Mutations in a minibinder against the DnaJ J domain

The target is the J domain of the chaperone protein DnaJ from Marinomonas sp.

Target sequence: DYYDVLGVAKDADKKDIKKAYRSLANKYHPDKNPDNPEALDKFKELAEAYEILSSDDKRAAYDRFG

Starting binder: QNKSKKGLSPKKLERFIKSARKLMKKNGLDEADIDEVVSRLREFNEAIDPDVPDDEGLDLLQIKLDADIIKIKDKIKKRKKNQ

The two are predicted to dock like this:
């Protein structure tokens, strides 16, 4: 669930989604997590979640079909 | 303020892309993969909300770039395993 990945509510606005994405991406950034494959997997998930949830069209499709 | 702004200005975006190409070469990406990532960065920049300041937009682009590099390096590893 992309909302769970970003730690935001399903009704979060774009500002909240952006803020959560930036915060979590910095936390799991490879520079801060060297040799940590779980952090790298998380970092990739965060980028995917934001790409979907930051676009009105992609978010609407995601909310409808999951 | 600039109500028509979409992410970084063309000048700032090209500066970022120039730096991004250097980083991708350092990480072992070939030219085809680099061109694909650059294309996606341009699309991503166009999707950034107009009200986002340039420093935040640059941050978002950098995170996108770092994530894409990791994904491509994983694909390269898979190809080597299949040989």
């Amino acid at each position: 669930d992309y909302y769970d990945v970003l730690g935001v509510a399903k009704d979060a606005d774009k500002k909240d989604i952006k803020k959560a994405y930036r915060s979590l991406a910095n936390k799991y950034h490879p520079d801060k997590n060297p040799d940590n494959p779980e952090a790298l997997d998380k970092f990739k998930e965060l980028a995917e979640a934001y790409e979907i949830l930051s676009s009105d069209d992609k978010r609407a499709a995601y909310d409808r079909f999951g | 303020q600039n109500k028509s702004k979409k992410g970084l200005s063309p000048k700032k975006l090209e500066r970022f892309i120039k730096s991004a190409r250097k980083l991708m070469k350092k990480n072992g990406l070939d030219e085809a993969d680099i061109d694909e990532v650059v294309s996606r960065l341009r699309e991503f920049n166009e999707a950034i909300d107009p009200d986002v300041p340039d420093d935040e937009g640059l941050d978002l682009l950098q995170i996108k770039l770092d994530a894409d590099i990791i994904k491509i390096k994983d694909k390269i590893k898979k190809r080597k395993k299949n040989q």

All structures and binding outcomes here are computed rather than measured.

1. The first variant has glutamine in place of Asp59 and methionine in place of Ile70, both in binder helix 3. Asp59 forms a salt bridge with target Arg22, and Ile70 rests against target Leu40, Phe43 and Lys44. Versus the starting design, predicted binding is worse. The variant cannot be placed reliably; lost charge or altered packing could be responsible.

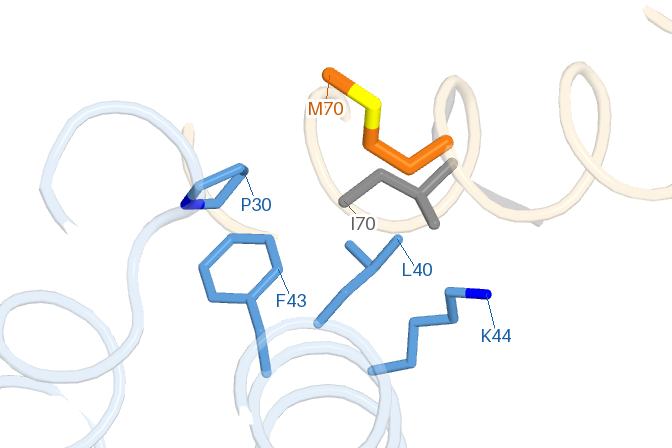
Methionine (orange) in place of Ile70 (gray), with target Pro30, Leu40, Phe43 and Lys44 (blue). Only one of the repeated predictions is pictured each time, with dashes for its possible hydrogen bonds; the discussion ignores those that don't recur across predictions.

2. Alanine goes in place of Asp66, which hydrogen-bonds to target His29 and touches Phe43, and serine in place of Ile70. Against the target, this variant shows a large predicted loss in affinity. No dependable complex emerges, plausibly because the shorter side chains give up both polar and hydrophobic contact.

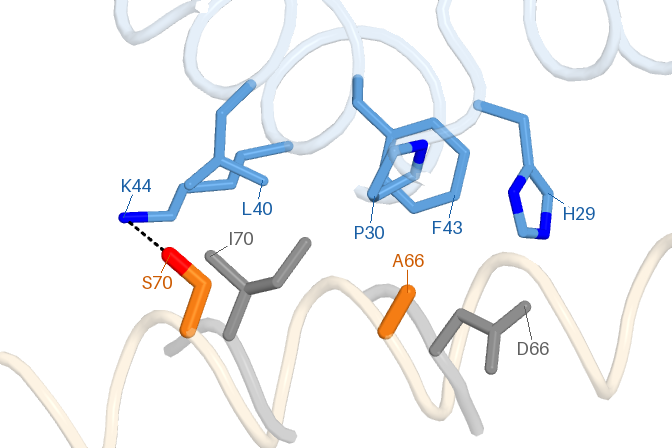
Serine in place of Ile70 and alanine in place of Asp66, with target His29, Leu40, Phe43 and Lys44.

3. This variant has phenylalanine in place of both Ile48 and Ile63, and glutamate in place of Asp74. Ile48, in a loop, has no lasting target contact; Ile63 meets target Tyr21, Ala25 and Phe43; Asp74 pairs with target Lys44. With these mutations, predicted binding improves, and all are carried forward. Phe63 additionally reaches target Arg22, Asn26 and His29, Glu74 keeps the salt bridge, and Phe48 stays uninvolved, while binder Ala67 and Lys71 lose contact. The ring's wider coverage may explain the gain, though it is not tested alone.

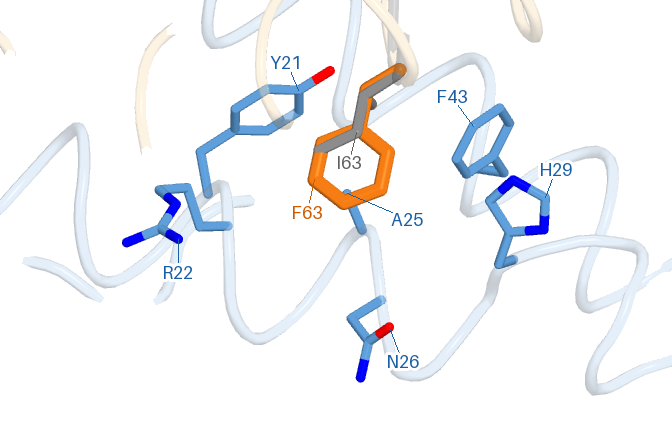
Phenylalanine in place of Ile63, with target Tyr21, Arg22, Ala25, Asn26, His29 and Phe43.

4. Isoleucine goes in place of Phe44, a helix 2 residue that grazes target Tyr50. Versus the best design so far, the variant is predicted to bind better and is kept. Ile44 also only grazes Tyr50, so local contacts do not explain the gain. The binder may settle differently: its Glu43 now pairs with target Lys58 and its Lys64 gains a backbone hydrogen bond with target Tyr21, while some salt bridges elsewhere disappear.

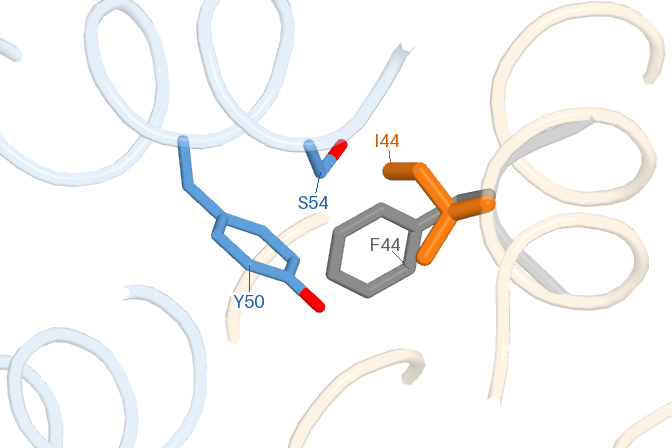
Isoleucine in place of Phe44, with target Tyr50 and Ser54 and the old binder laid onto the new pose.

5. Glycine goes in place of Ala67, now touching target Phe43 again, and leucine in place of Glu74, the partner of target Lys44. The variant shows a large computed loss in affinity. Its position is uncertain; glycine may loosen the helix, and leucine cannot form a salt bridge.

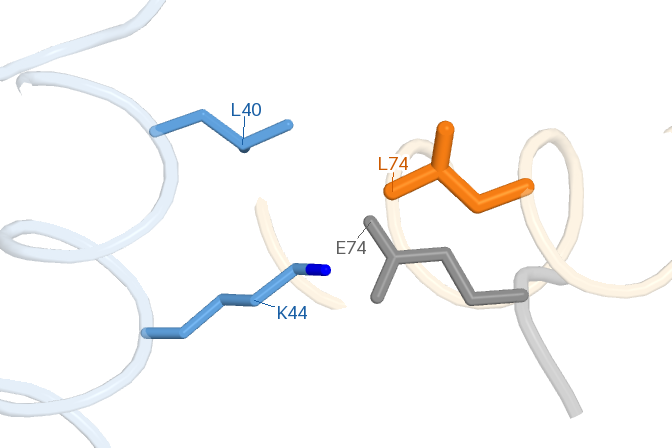
Leucine in place of Glu74, with target Leu40 and Lys44.

6. This variant has arginine in place of Glu56, which pairs with target Lys18 and touches Arg22, and leucine in place of Ala67. Predicted binding suffers greatly, and the model finds no convincing arrangement. Arginine may be repelled by these basic neighbours, and leucine may crowd target Phe43.

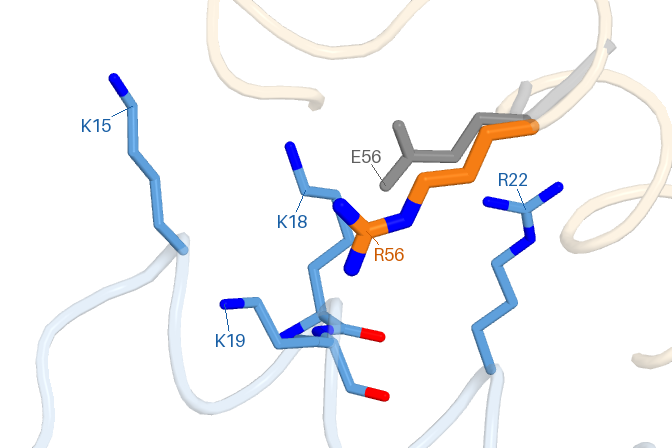
Arginine in place of Glu56, laid onto the earlier pose, with target Lys15, Lys18, Lys19 and Arg22.

7. Phenylalanine goes in place of Lys64, which contacts target Tyr21 and Ala47 and pairs with Glu51, and arginine in place of Lys73, which has no stable contact. Versus the best design so far, predicted binding is far worse. With no trustworthy structure to inspect, losing the charge opposite target Glu51 is a plausible but unproven cause.

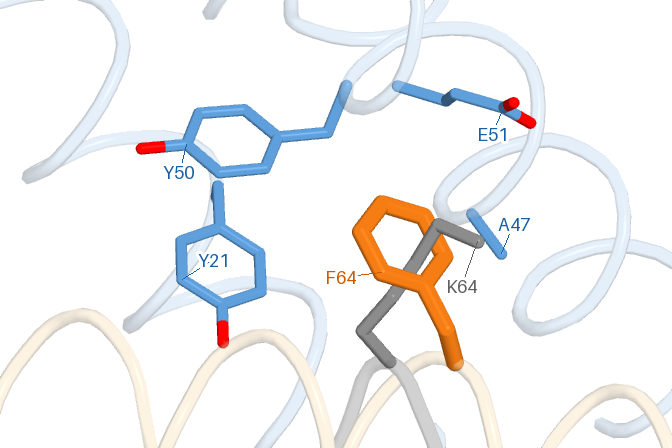
Phenylalanine in place of Lys64, with target Tyr21, Ala47, Tyr50 and Glu51.

8. Aspartate goes in place of Glu43, the helix 2 partner of target Lys58. The variant shows essentially no change in predicted affinity and is not kept. The shorter acid loses the salt bridge, while binder Ala47 gains a backbone hydrogen bond with target Lys14. The bridge appears dispensable, or its loss is offset.

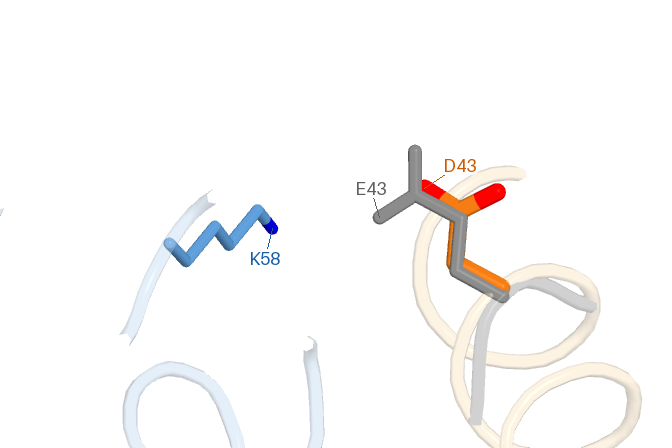
Aspartate in place of Glu43, with target Lys58.

9. Proline goes in place of Asp49, a loop residue brushing target Lys15, and alanine in place of Glu56, beside target Lys18 and Arg22. With this pair, modelled binding suffers badly and the placement becomes unreliable. Both mutations remove negative charge near a basic surface, and proline may also distort the loop.

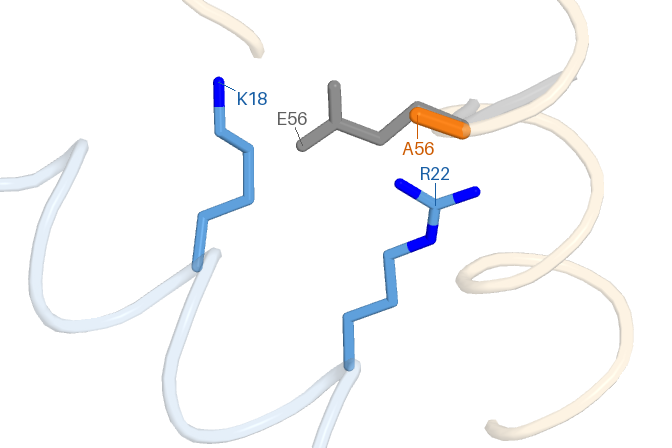
Alanine in place of Glu56, laid onto the earlier pose, with target Lys18 and Arg22.

10. This variant has valine in place of Phe63, which spans the target from Tyr21 to His29, and leucine in place of Ala67, beside target Phe43. Versus the best design so far, it is predicted to bind far worse, with no credible complex. Valine probably covers too little surface, and leucine may again be too bulky.

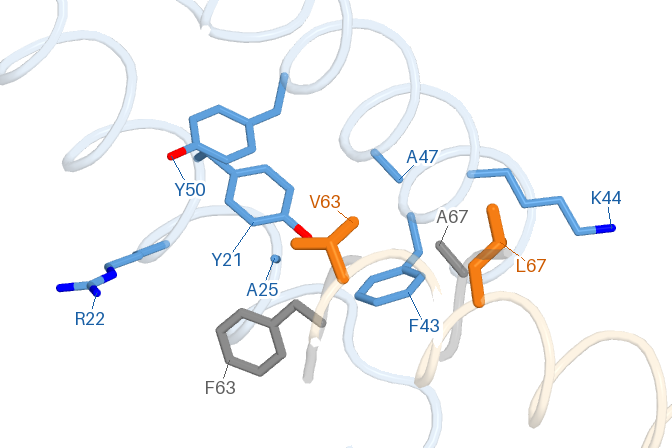
Valine in place of Phe63 and leucine in place of Ala67, with target Tyr21, Arg22, Ala25 and Phe43.

11. Leucine goes in place of Ile70, which lies against target Leu40, Phe43 and Lys44. Computed affinity is about unchanged, and isoleucine stays. Leu70 loses target Leu40 but keeps the others, while binder Glu74 lies less closely against Lys44. A hydrophobic side chain of similar size seems sufficient.

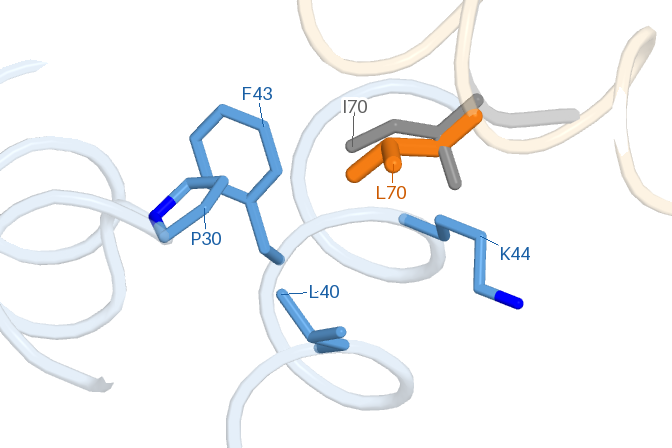
Leucine in place of Ile70, with target Pro30, Leu40, Phe43 and Lys44.

12. Tyrosine goes in place of Leu60, which sits against target Lys18, Tyr21 and Arg22, and tryptophan in place of Ile70. Predicted binding suffers severely. The binder cannot be positioned with confidence, perhaps because one or both rings are too large for their sites.

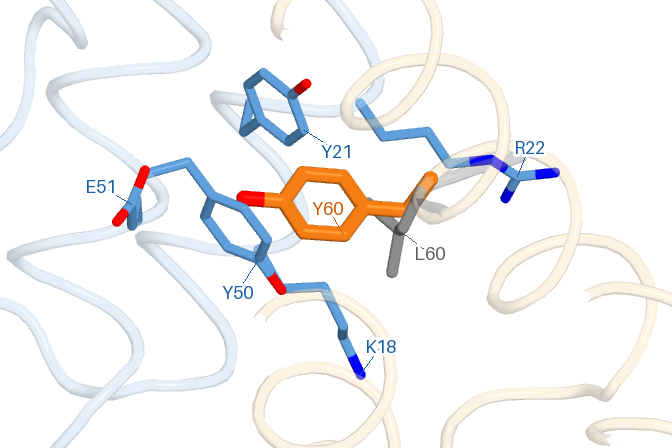
Tyrosine in place of Leu60, laid onto the earlier pose, with target Lys18, Tyr21, Arg22 and Tyr50.

13. Leucine in place of Glu74, the partner of target Lys44, now appears alone. Versus the best design so far, predicted binding is worse. Leu74 still touches the lysine but forms no salt bridge, which suggests that the charge matters beyond simple contact.

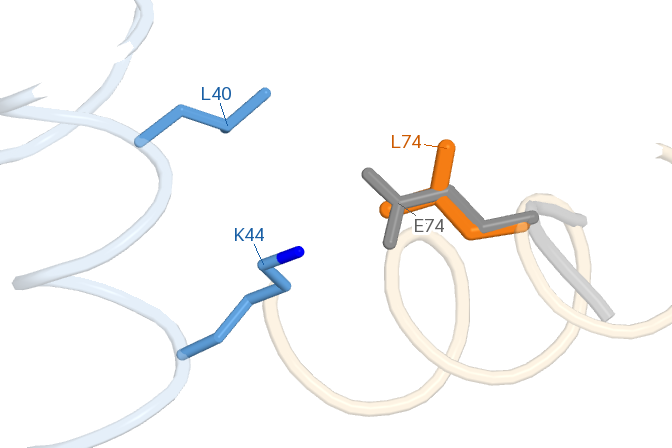
Leucine in place of Glu74, with target Leu40 and Lys44.

14. Asparagine goes in place of binder Ala47, which ends helix 2 and skims target Lys14 and Ser54, and glutamate in place of Asp49, which skims target Lys15. The variant shows a predicted gain in affinity and is carried forward. Asn47 makes a backbone hydrogen bond with target Lys14 and meets Ser55; Glu49 touches target Lys14 and pairs with Lys18. Both longer side chains probably help by reaching this polar edge, though their effects are not separated.

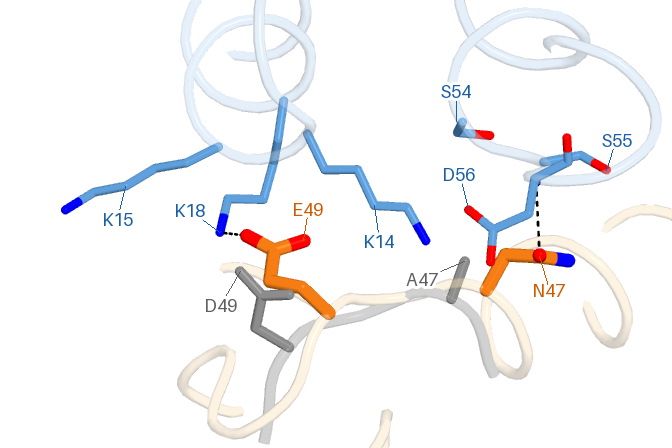
Glutamate in place of Asp49 and asparagine in place of Ala47, with target Lys14, Lys15, Lys18 and Ser55.

15. This variant has glutamate in place of Asp59, the partner of target Arg22, and valine in place of Leu60, which contacts target Lys18, Tyr21, Arg22 and Tyr50. Predicted binding improves, and both are kept. Glu59 retains the salt bridge and Val60 the same neighbours. Binder Glu56 regains its bridge to target Arg22 and Phe48 reaches target Lys18, suggesting a closer fit that either mutation could allow.

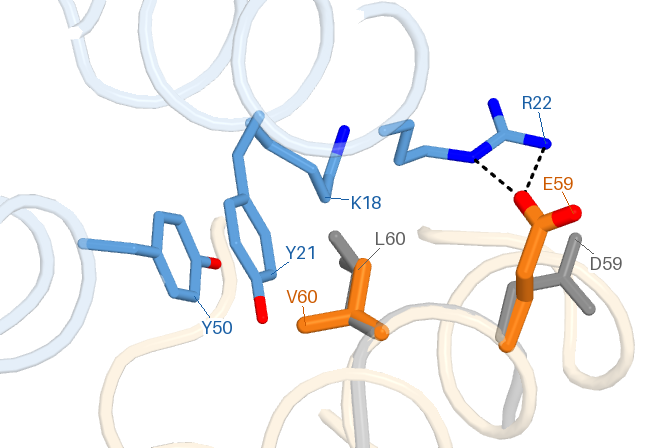
Valine in place of Leu60 and glutamate in place of Asp59, with target Lys18, Tyr21, Arg22 and Tyr50.

16. Valine goes in place of Ile44, aspartate in place of Val52, and phenylalanine in place of Lys64. Ile44 grazes target Tyr50 and Ser54, loop residue Val52 touches target Lys18, and Lys64 pairs with target Glu51. Versus the best design so far, predicted binding is worse. Asp52 pairs with target Lys15 and Lys18, but binder Glu49 loses its Lys18 bridge and Phe64 cannot pair with Glu51. These losses may outweigh the new bridges.

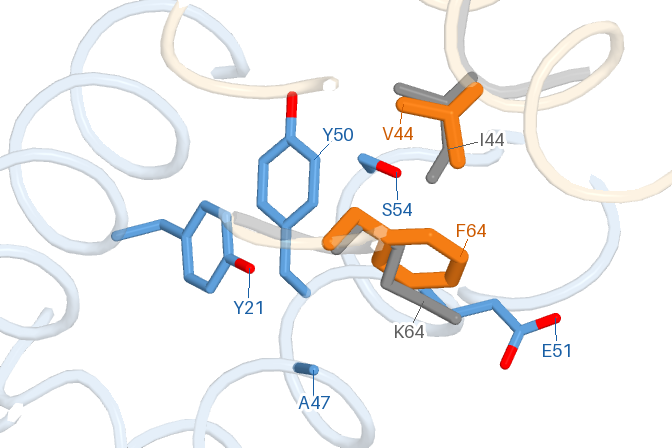
Phenylalanine in place of Lys64 and valine in place of Ile44, with target Tyr21, Tyr50, Glu51 and Ser54.

17. Arginine goes in place of Lys11, a helix 1 residue without steady target contact, and aspartate in place of Val52, beside target Lys18. The variant shows a computed loss in affinity. Arg11 stays uninvolved, while Asp52 pairs with target Lys18 and binder Glu49 again loses that bridge. The acids may compete for one lysine.

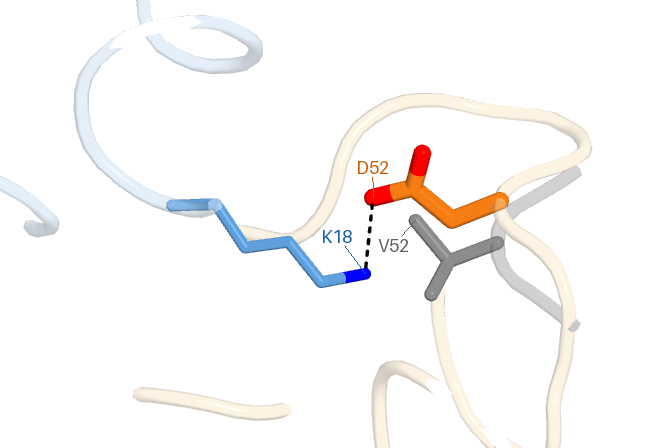
Aspartate in place of Val52, with target Lys18.

18. Phenylalanine in place of Lys64, which contacts target Tyr21, Ala47 and Glu51, is now the sole mutation. Predicted binding suffers greatly. The ring touches target Ala47, Tyr50 and Glu51, but the salt bridge and the hydrogen bond with Tyr21 vanish, and binder Glu43 and Asn47 lose contacts too. Every Phe64 variant lacks the charge facing target Glu51, which likely helps position the binder.

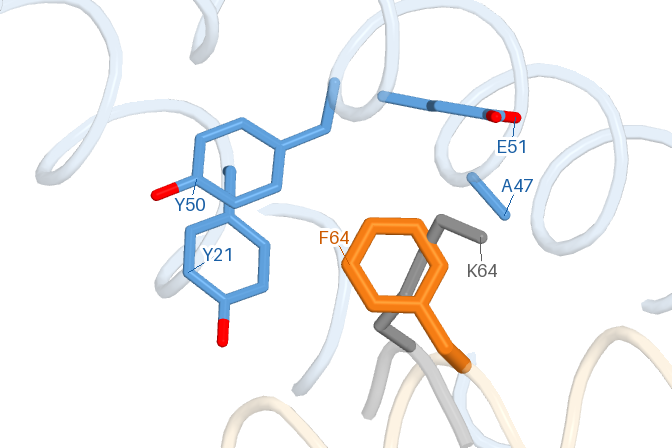
Phenylalanine in place of Lys64, with target Tyr21, Ala47, Tyr50 and Glu51.

19. Glutamine goes in place of Glu43, which hydrogen-bonds to target Ser55 and pairs with Lys58. Versus the best design so far, the variant is predicted to bind about equally well and is not kept. Gln43 hydrogen-bonds to Lys58, again suggesting that this salt bridge is optional.

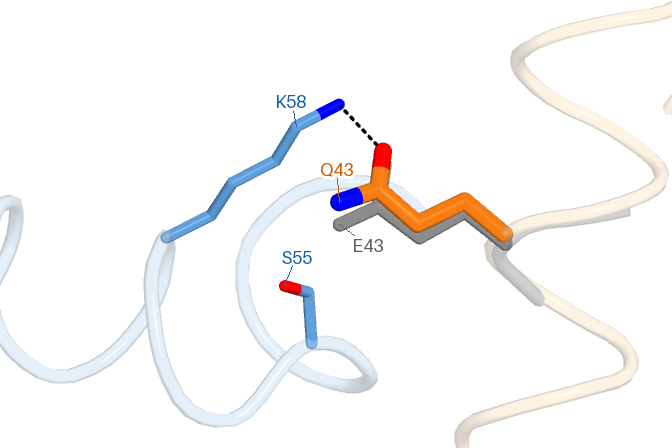
Glutamine in place of Glu43, with target Ser55 and Lys58.

The best design overall is variant 15, which has a confidently modelled interface and is predicted to bind far better than the starting design.

Final binder: QNKSKKGLSPKKLERFIKSARKLMKKNGLDEADIDEVVSRLREINENFEPDVPDDEGLEVLQFKLDADIIKIKEKIKKRKKNQ

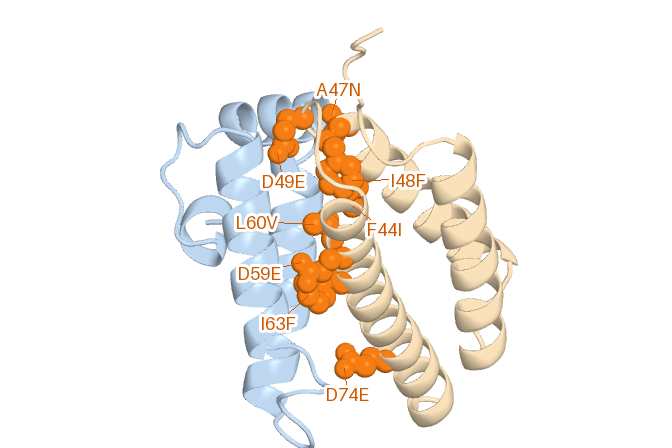
The final complex, with the target pale blue, the binder pale orange and side chains that differ from the start as orange spheres.

The predictions favor a binder whose helix 3 lays well-sized hydrophobic side chains along the target: valine at 60 against target Tyr21 and Tyr50, phenylalanine at 63 between target Tyr21 and His29, and alanine at 67 and isoleucine or leucine at 70 against target Phe43. Around these, they favor complementary charge, with binder Glu49, Glu56 and Glu59 facing target Lys18 and Arg22, and binder Asp66 and Asn47 hydrogen-bonding to target His29 and Lys14, respectively. Single mutations give the firmest support to binder Lys64 opposite target Glu51, an acid at 74 opposite target Lys44, and isoleucine over phenylalanine at 44; binder position 43 tolerates other polar residues. The predictions disfavor hydrophobic replacements at binder positions 64 and 74. Less certainly, since these come only in combinations, they disfavor large rings at 60 or 70, leucine or glycine at 67, an extra acid at 52, and removing the acid at 56, 59 or 66.